Researcher: What surface does this minibinder cover on its target, a helix-turn-helix protein from Dysgonomonas?

The target sequence is: MFRIKEIIKEKNLKVSDIADNMGIAQPSLSNLINGKTKPSLDMLERIAEALNVPIKELFANDGITGFIKIKEDIREINSIQDIEKLLEEIKGK

The starting binder is: SLEDLLREAFDELAVLDEEELRERPDIRRRAIEAVEAAAARAERDPAAIRGPRTRGYIEGLFLLFRDLGIEFEAEAQLRRILNQ

Predicted complex (target, then binder):
Amino acid sequence: MFRIKEIIKEKNLKVSDIADNMGIAQPSLSNLINGKTKPSLDMLERIAEALNVPIKELFANDGITGFIKIKEDIREINSIQDIEKLLEEIKGK
Amino acid sequence: SLEDLLREAFDELAVLDEEELRERPDIRRRAIEAVEAAAARAERDPAAIRGPRTRGYIEGLFLLFRDLGIEFEAEAQLRRILNQ
Repeated sequence: MFRIKEIIKEKNLKVSDIADNMGIAQPSLSNLINGKTKPSLDMLERIAEALNVPIKELFANDGITGFIKIKEDIREINSIQDIEKLLEEIKGK
Repeated sequence: SLEDLLREAFDELAVLDEEELRERPDIRRRAIEAVEAAAARAERDPAAIRGPRTRGYIEGLFLLFRDLGIEFEAEAQLRRILNQ
């Protein structure tokens, strides 16, 4: 599982612009970001370049998954970055 | 333009999962409107939807609709025109 969709959301990018920049068909990129097709390493490098992130950012931190309940809220944790973000939120309270 | 309408719908859906879409009926409605506009245009002028960019957005939306559980009535008609 790759963090492609998550990064697109974080950077407020458009999938259509990314596909144009990479020179690939829109449905092909959509399938990649939604996990319907498995990208080659060359394709991952091209995606990382188009998103302007190091290729390692595309890999989820799969060793940390779960849910944390804070009062009435349930937060899904899928990476160490999620934990870091949650800690910042708690410290600001 | 039709291409712009389809591109915008594609971009709005391409980053959503089913749960997120359930909270955004406005996005679902706009996506259905875009493909229905394409179907209506194709009835008058099939060549208008056969360009590679417009076709790419329509095909992308078909895949997204399938994945997100969105149905629309003109799908079979639109697919037939694209395959001609």

Modeller: It covers a mostly helical patch of polar side chains, lysines and a few hydrophobic residues, using its own helices 1 and 5. All structures and outcomes here are computed predictions, plausible but unverified by measurement.

Researcher: Do the binder substitutions Ala14Gly and Leu64Ile weaken or strengthen binding?

Modeller: They are predicted to weaken it. In helix 1, glycine gives up the methyl group that rests against target Val15, and may destabilize the helix. In helix 5, isoleucine only grazes target Ser30, as leucine does. The starting design remains the running best.

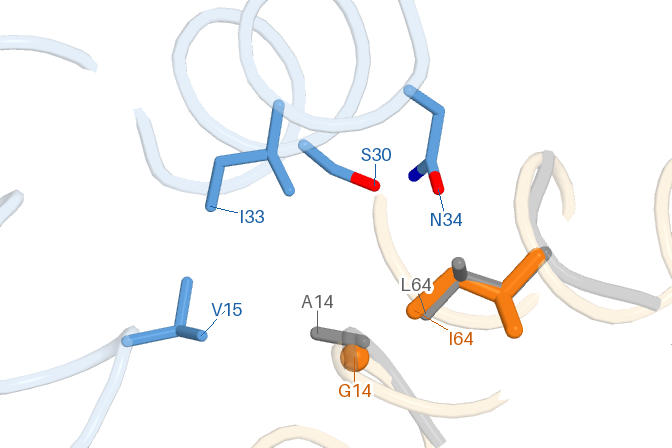
Ala14Gly and Leu64Ile, old side chains gray and new orange, with target Val15, Ser30, Ile33 and Asn34 in blue. Only one of the repeated predictions is pictured each time, with dashes for its possible hydrogen bonds; a bond that most other predictions lack is treated as absent in the text.

Researcher: Give me a call on Arg7Tyr with Leu63Met: keep, cut, or indifferent?

Modeller: Cut; predicted binding worsens sharply. Tyrosine in helix 1 loses arginine's packing against target Ser16, and binder Phe10 loses target Ser30. Methionine in helix 5 meets target Pro27 as leucine does. The lost contacts suggest trouble in helix 1, though neither substitution is isolated.

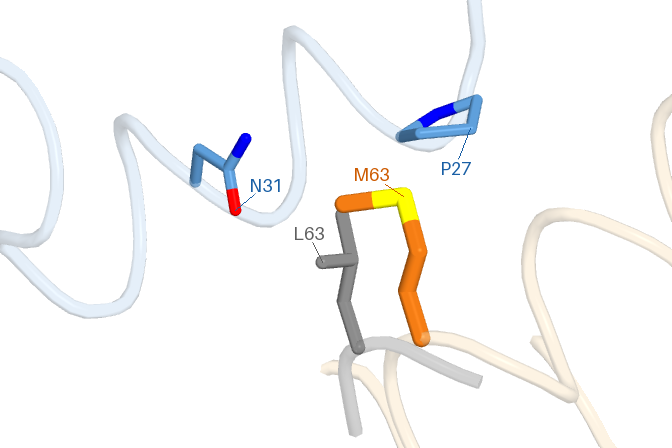
Leu63Met with target Pro27 and Asn31.

Researcher: Is binding preserved, improved, or reduced following Glu20Leu with Leu63Met?

Modeller: Reduced, in the prediction. Leucine in helix 2 cannot keep glutamate's salt bridge to target Lys9, while methionine again meets target Pro27. Binder Val15 also loses its backbone hydrogen bond to target Lys9, although binder Leu16 gains one to target Lys5. Leaving a lysine without its partners may be the cost.

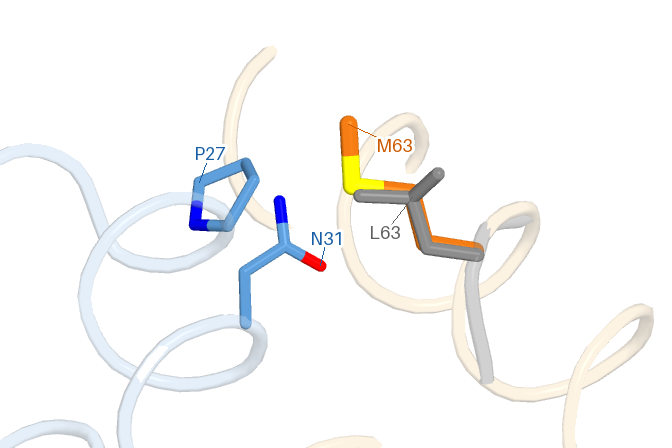
Leu63Met with target Pro27 and Asn31.

Researcher: True or false: Phe10Tyr with Ala14Ile makes a weaker binder.

Modeller: True, it is predicted to become much weaker. In helix 1, tyrosine hydrogen-bonds to the backbone of target Gln26 but loses phenylalanine's packing against target Ser16 and Ser30. Isoleucine reaches beyond target Val15 to Ser30 and Ile33. The added bulk may disturb how the helix sits.

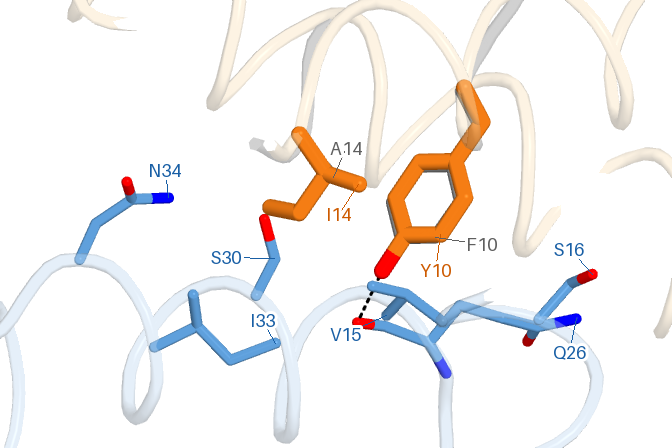
Phe10Tyr and Ala14Ile with target Val15, Ser16, Gln26, Ser30 and Ile33.

Researcher: Does the variant with Phe10Ala and Glu59Gln retain less affinity than the running best?

Modeller: Yes, it is expected to retain less. Alanine cannot replace a ring that spans target Val15, Ser16, Gln26 and Ser30. Glutamine in helix 5 loses only a faint contact with target Pro27, so the missing ring is the likelier cause.

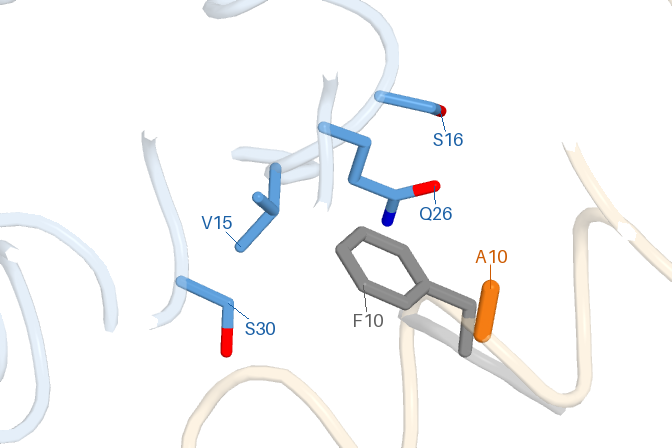
Phe10Ala with target Val15, Ser16, Gln26 and Ser30.

Researcher: Quick sanity check on Val15Asp with Tyr57His: gain, loss, or wash?

Modeller: A large predicted loss. Beforehand, binder Val15 in helix 1 lies against target Lys9, and binder Tyr57 in helix 5 against target Ser16 and Gln26. More polar replacements may pack poorly, but the variant cannot be placed reliably, so its contacts are unknown.

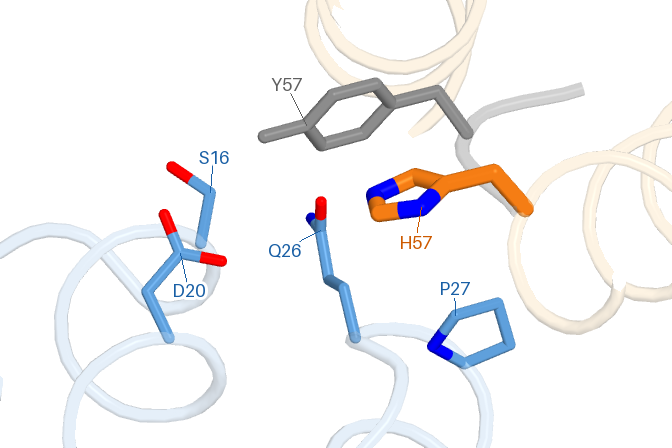
Tyr57His with target Ser16, Asp20, Gln26 and Pro27.

Researcher: Does Tyr57Phe weaken or strengthen binding?

Modeller: It strengthens predicted binding, and this design becomes the running best. The ring still lies against target Ser16 and Gln26, so the contacts don't explain the gain. Possibly it helps to shed a hydroxyl that makes no hydrogen bond to the target.

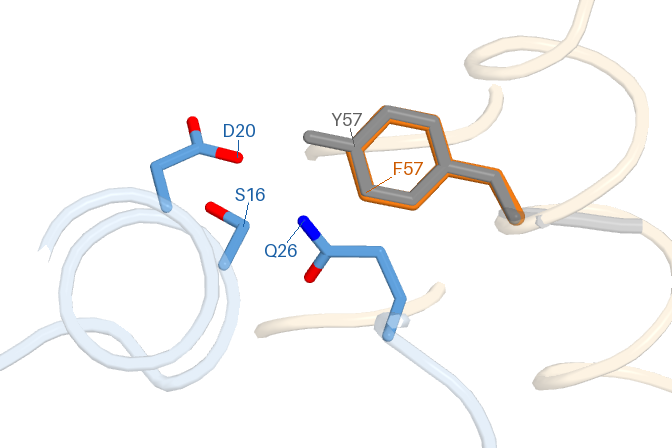
Tyr57Phe with target Ser16, Asp20 and Gln26.

Researcher: Your call on Leu16Val with Arg53Ile: keep, cut, or indifferent?

Modeller: Cut; modelled binding is far worse. Isoleucine in helix 5 removes arginine's salt bridge to target Asp20, and the binder shifts position. Either loop residue at 16 only brushes target Lys5, which suggests the bridge is an anchor.

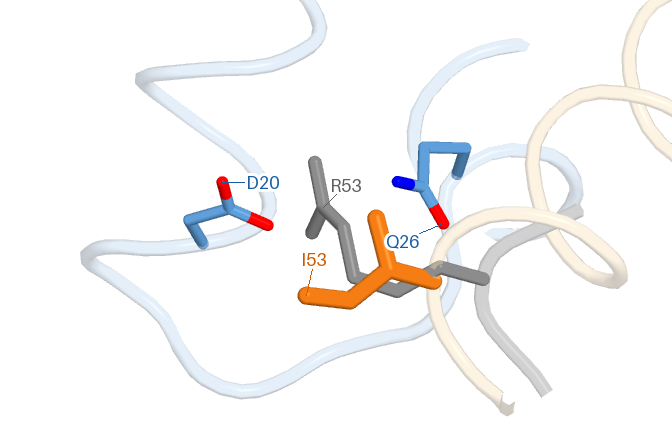
Arg53Ile with target Asp20 and Gln26.

Researcher: Is binding preserved, improved, or reduced following Ala14Ser with Leu64Arg?

Modeller: Improved, by prediction, and both join the running best. Serine keeps alanine's contact with target Val15, adding a hydrogen bond to target Ser30 and a backbone one to target Asn34. Arginine settles against that asparagine, which leucine only skims. Polar side chains seem to suit this polar area.

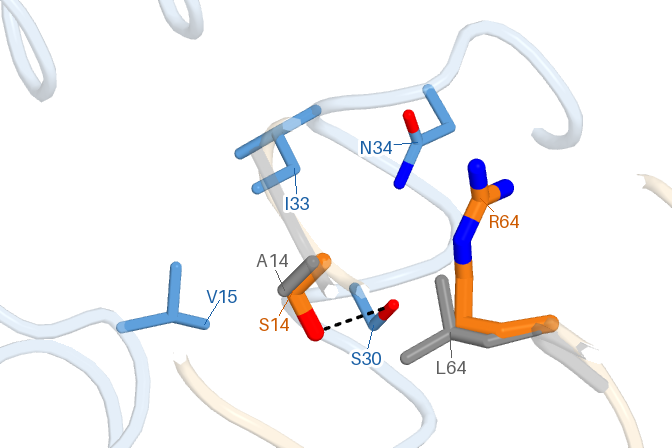
Ala14Ser and Leu64Arg with target Val15, Ser30, Ile33 and Asn34.

Researcher: True or false: Glu20Asp with Leu63Ala makes a weaker binder.

Modeller: False, it is predicted to become stronger, and both carry forward. The shorter aspartate lets go of target Lys9, as does the backbone of binder Val15, and alanine leaves target Pro27. However, binder Asp17, in a loop, now forms salt bridges with target Lys5 and Lys9, which may outweigh those losses.

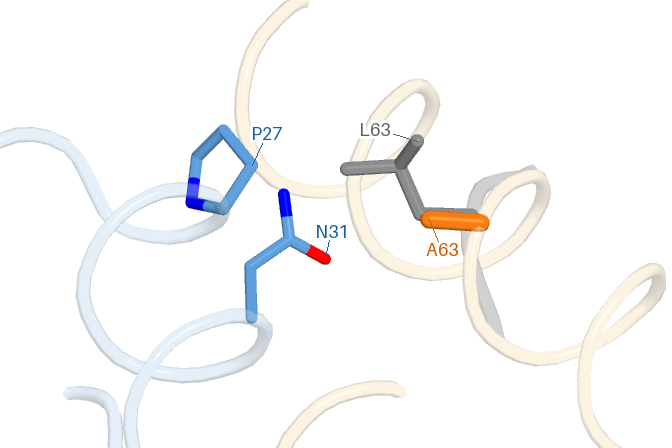
Leu63Ala with target Pro27 and Asn31.

Researcher: Does the Arg64Leu variant retain less affinity than the running best?

Modeller: Yes, far less, as modelled. In the running best, arginine packs against and hydrogen-bonds to target Asn34, despite the like charge of target Lys5 nearby. Leucine hardly reaches it. Binder Ser14 also loses its bond to target Ser30, and binder Asp17 its salt bridges. This step isolates the arginine, which appears to support contacts beyond its own.

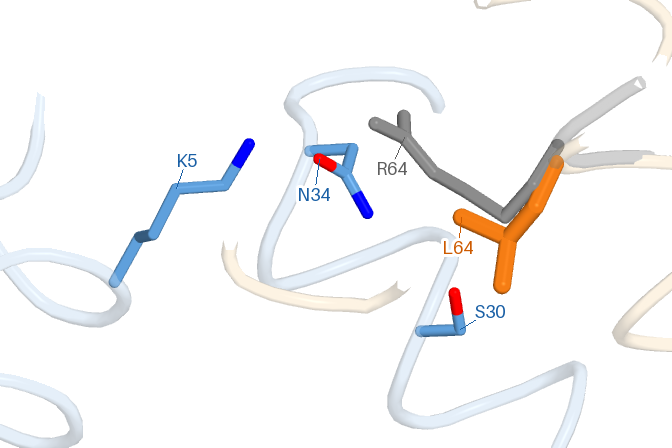
Arg64Leu with target Lys5, Ser30 and Asn34.

Researcher: Quick check on Val15Phe with Phe57Met: gain, loss, or wash?

Modeller: A large computed loss, with no dependable arrangement of the complex. Phenylalanine may be too bulky where valine fits against target Lys5 and Lys9, and flexible methionine may poorly replace the ring against target Ser16 and Gln26.

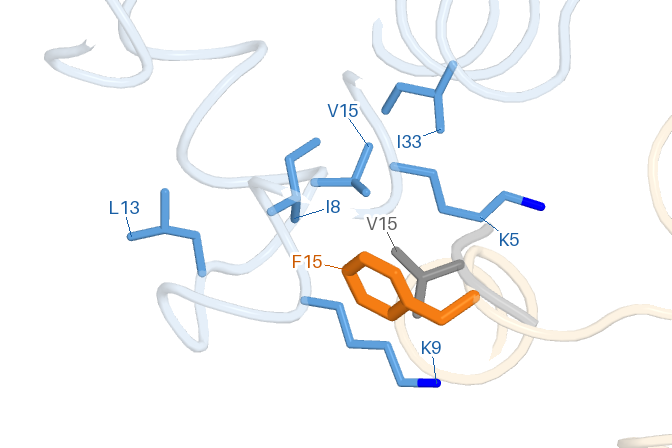
Binder Val15Phe with target Lys5, Ile8, Lys9 and Val15.

Researcher: Do Asp11Glu and Ser14Arg weaken or strengthen binding?

Modeller: They greatly weaken predicted binding. Binder Asp11, in helix 1, hydrogen-bonds to the backbone of target Val15 and Ser16 and to that serine's side chain, while binder Ser14 bonds to target Ser30 and Asn34. Longer side chains could spoil this close fit, but the new placement is too uncertain to tell.

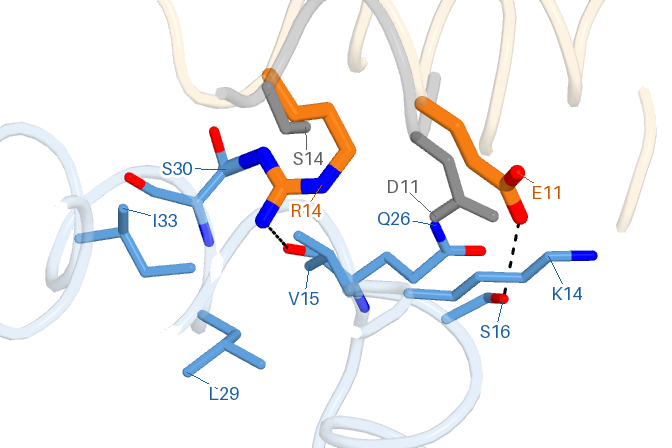
Asp11Glu and Ser14Arg with target Lys14, Val15, Ser16 and Ser30.

Researcher: Keep, cut, or indifferent on Ala63Gln with Arg64His?

Modeller: Cut; expected binding falls steeply. Glutamine reaches target Pro27, which alanine does not, and histidine trades arginine's hold on target Asn34 for a hydrogen bond to target Ser30. Binder Ser14 loses its bonds to target Ser30 and Asn34, and binder Phe10 loses Ser30 too, so histidine may be competing with them.

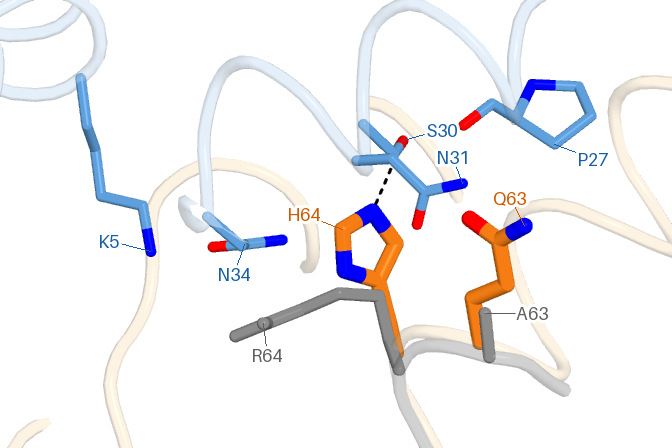
Ala63Gln and Arg64His with target Pro27, Ser30, Asn31 and Asn34.

Researcher: Is binding preserved, improved, or reduced following Gly56Trp with Asp67Tyr?

Modeller: Greatly reduced, in the prediction. Both sit in helix 5. Tryptophan may crowd target Gln26 and Pro27, which glycine just skirts, and tyrosine lacks the charge for aspartate's salt bridge to target Lys36. No trustworthy structure emerges to confirm either idea.

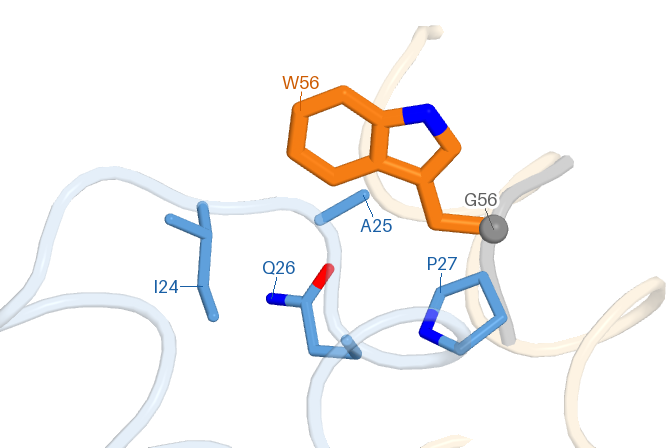
Gly56Trp with target Ile24, Ala25, Gln26 and Pro27.

Researcher: True or false: Phe10Asn with Glu59Trp makes a weaker binder.

Modeller: True, much weaker as computed. Asparagine reduces the ring's broad packing to a graze of target Gln26, and tryptophan finds no lasting partner. Binder Asp11 and Ser14 gain hydrogen bonds to target Gln26, but binder Asp17 loses its salt bridges. New polar contacts apparently cannot replace the ring.

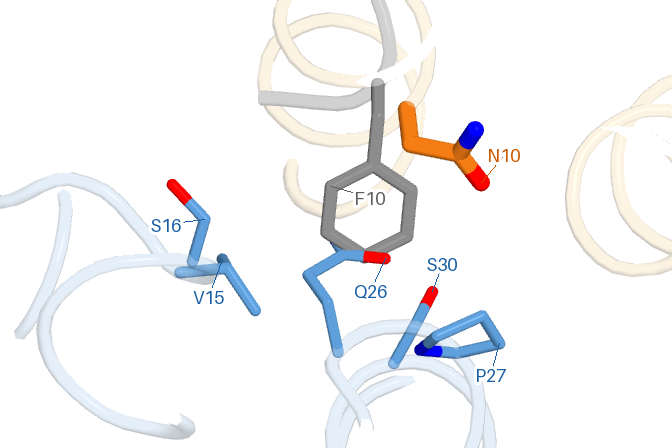
Phe10Asn with target Val15, Ser16, Gln26 and Ser30.

Researcher: Does the Leu16Phe variant retain less affinity than the running best?

Modeller: Yes, it is predicted to retain less. Leucine only brushes target Lys5 and phenylalanine makes no stable contact, so the effect looks indirect, perhaps through the loop's shape. Target Lys9 swaps binder Asp17 for binder Asp20, and binder Asp11 loses its bond to the backbone of target Val15.

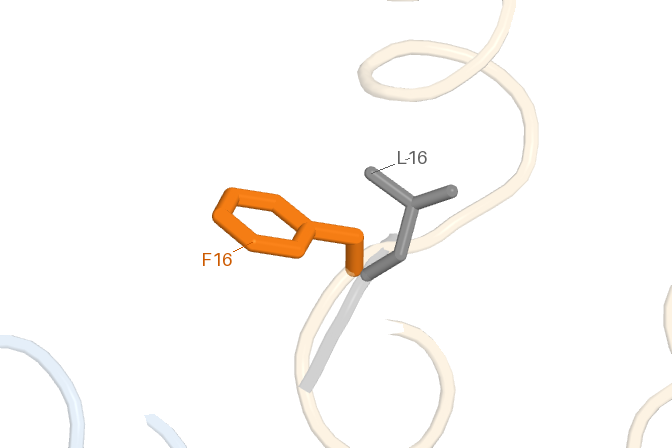
Leu16Phe, with no target residue close enough to be drawn.

Researcher: Sanity check on Phe10Tyr with Ser14Asn: gain, loss, or wash?

Modeller: A large predicted loss. Tyrosine keeps the ring's packing and adds hydrogen bonds to target Gln26. Asparagine still bonds to target Ser30 and Asn34 and reaches Ile33. Binder Val15 loses target Lys5, but the contacts hardly explain such a drop. Burying larger polar groups may cost more than their bonds repay.

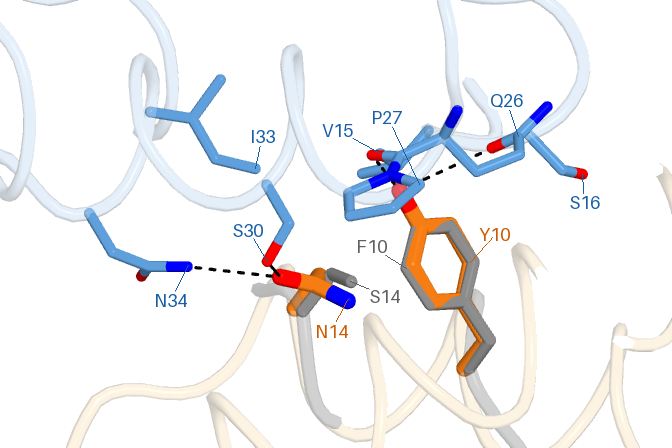
Phe10Tyr and Ser14Asn with target Val15, Gln26, Ser30, Ile33 and Asn34.

Researcher: Which design is best overall?

Modeller: The one carrying Ala14Ser, Glu20Asp, Tyr57Phe, Leu63Ala and Leu64Arg, which is predicted to bind far better than the start.

Its sequence is: SLEDLLREAFDELSVLDEEDLRERPDIRRRAIEAVEAAAARAERDPAAIRGPRTRGFIEGLFARFRDLGIEFEAEAQLRRILNQ

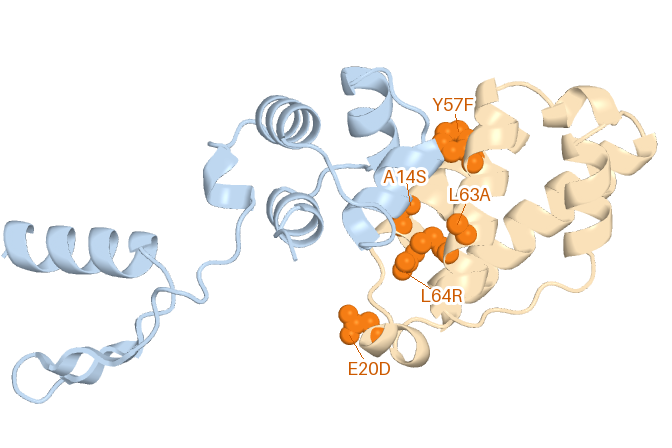
The final complex, target pale blue and binder pale orange, with side chains that differ from the start as orange spheres.

Researcher: What does this target want from a binder?

Modeller: The predictions favor phenylalanine at binder positions 10 and 57, together covering target Val15, Ser16, Gln26 and Ser30. Beside them, they favor short hydrogen-bonding side chains: binder Asp11 for the backbone of target Val15 and Ser16, and binder Ser14 for target Ser30. Binder Arg64 holds target Asn34, and binder Val15 fits against target Lys5 and Lys9. Opposite charges pair around these, with binder Asp17 meeting those lysines, binder Arg53 meeting target Asp20, and binder Asp67 meeting target Lys36.

In the binder, they disfavor shrinking Phe10 or giving it a hydroxyl, glycine or larger side chains in place of Ser14, bulky rings at 15, 16 or 56, and replacing Arg7, Arg53 or Arg64. Only positions 16, 57 and 64 are changed alone, so the other preferences are inferred from paired substitutions.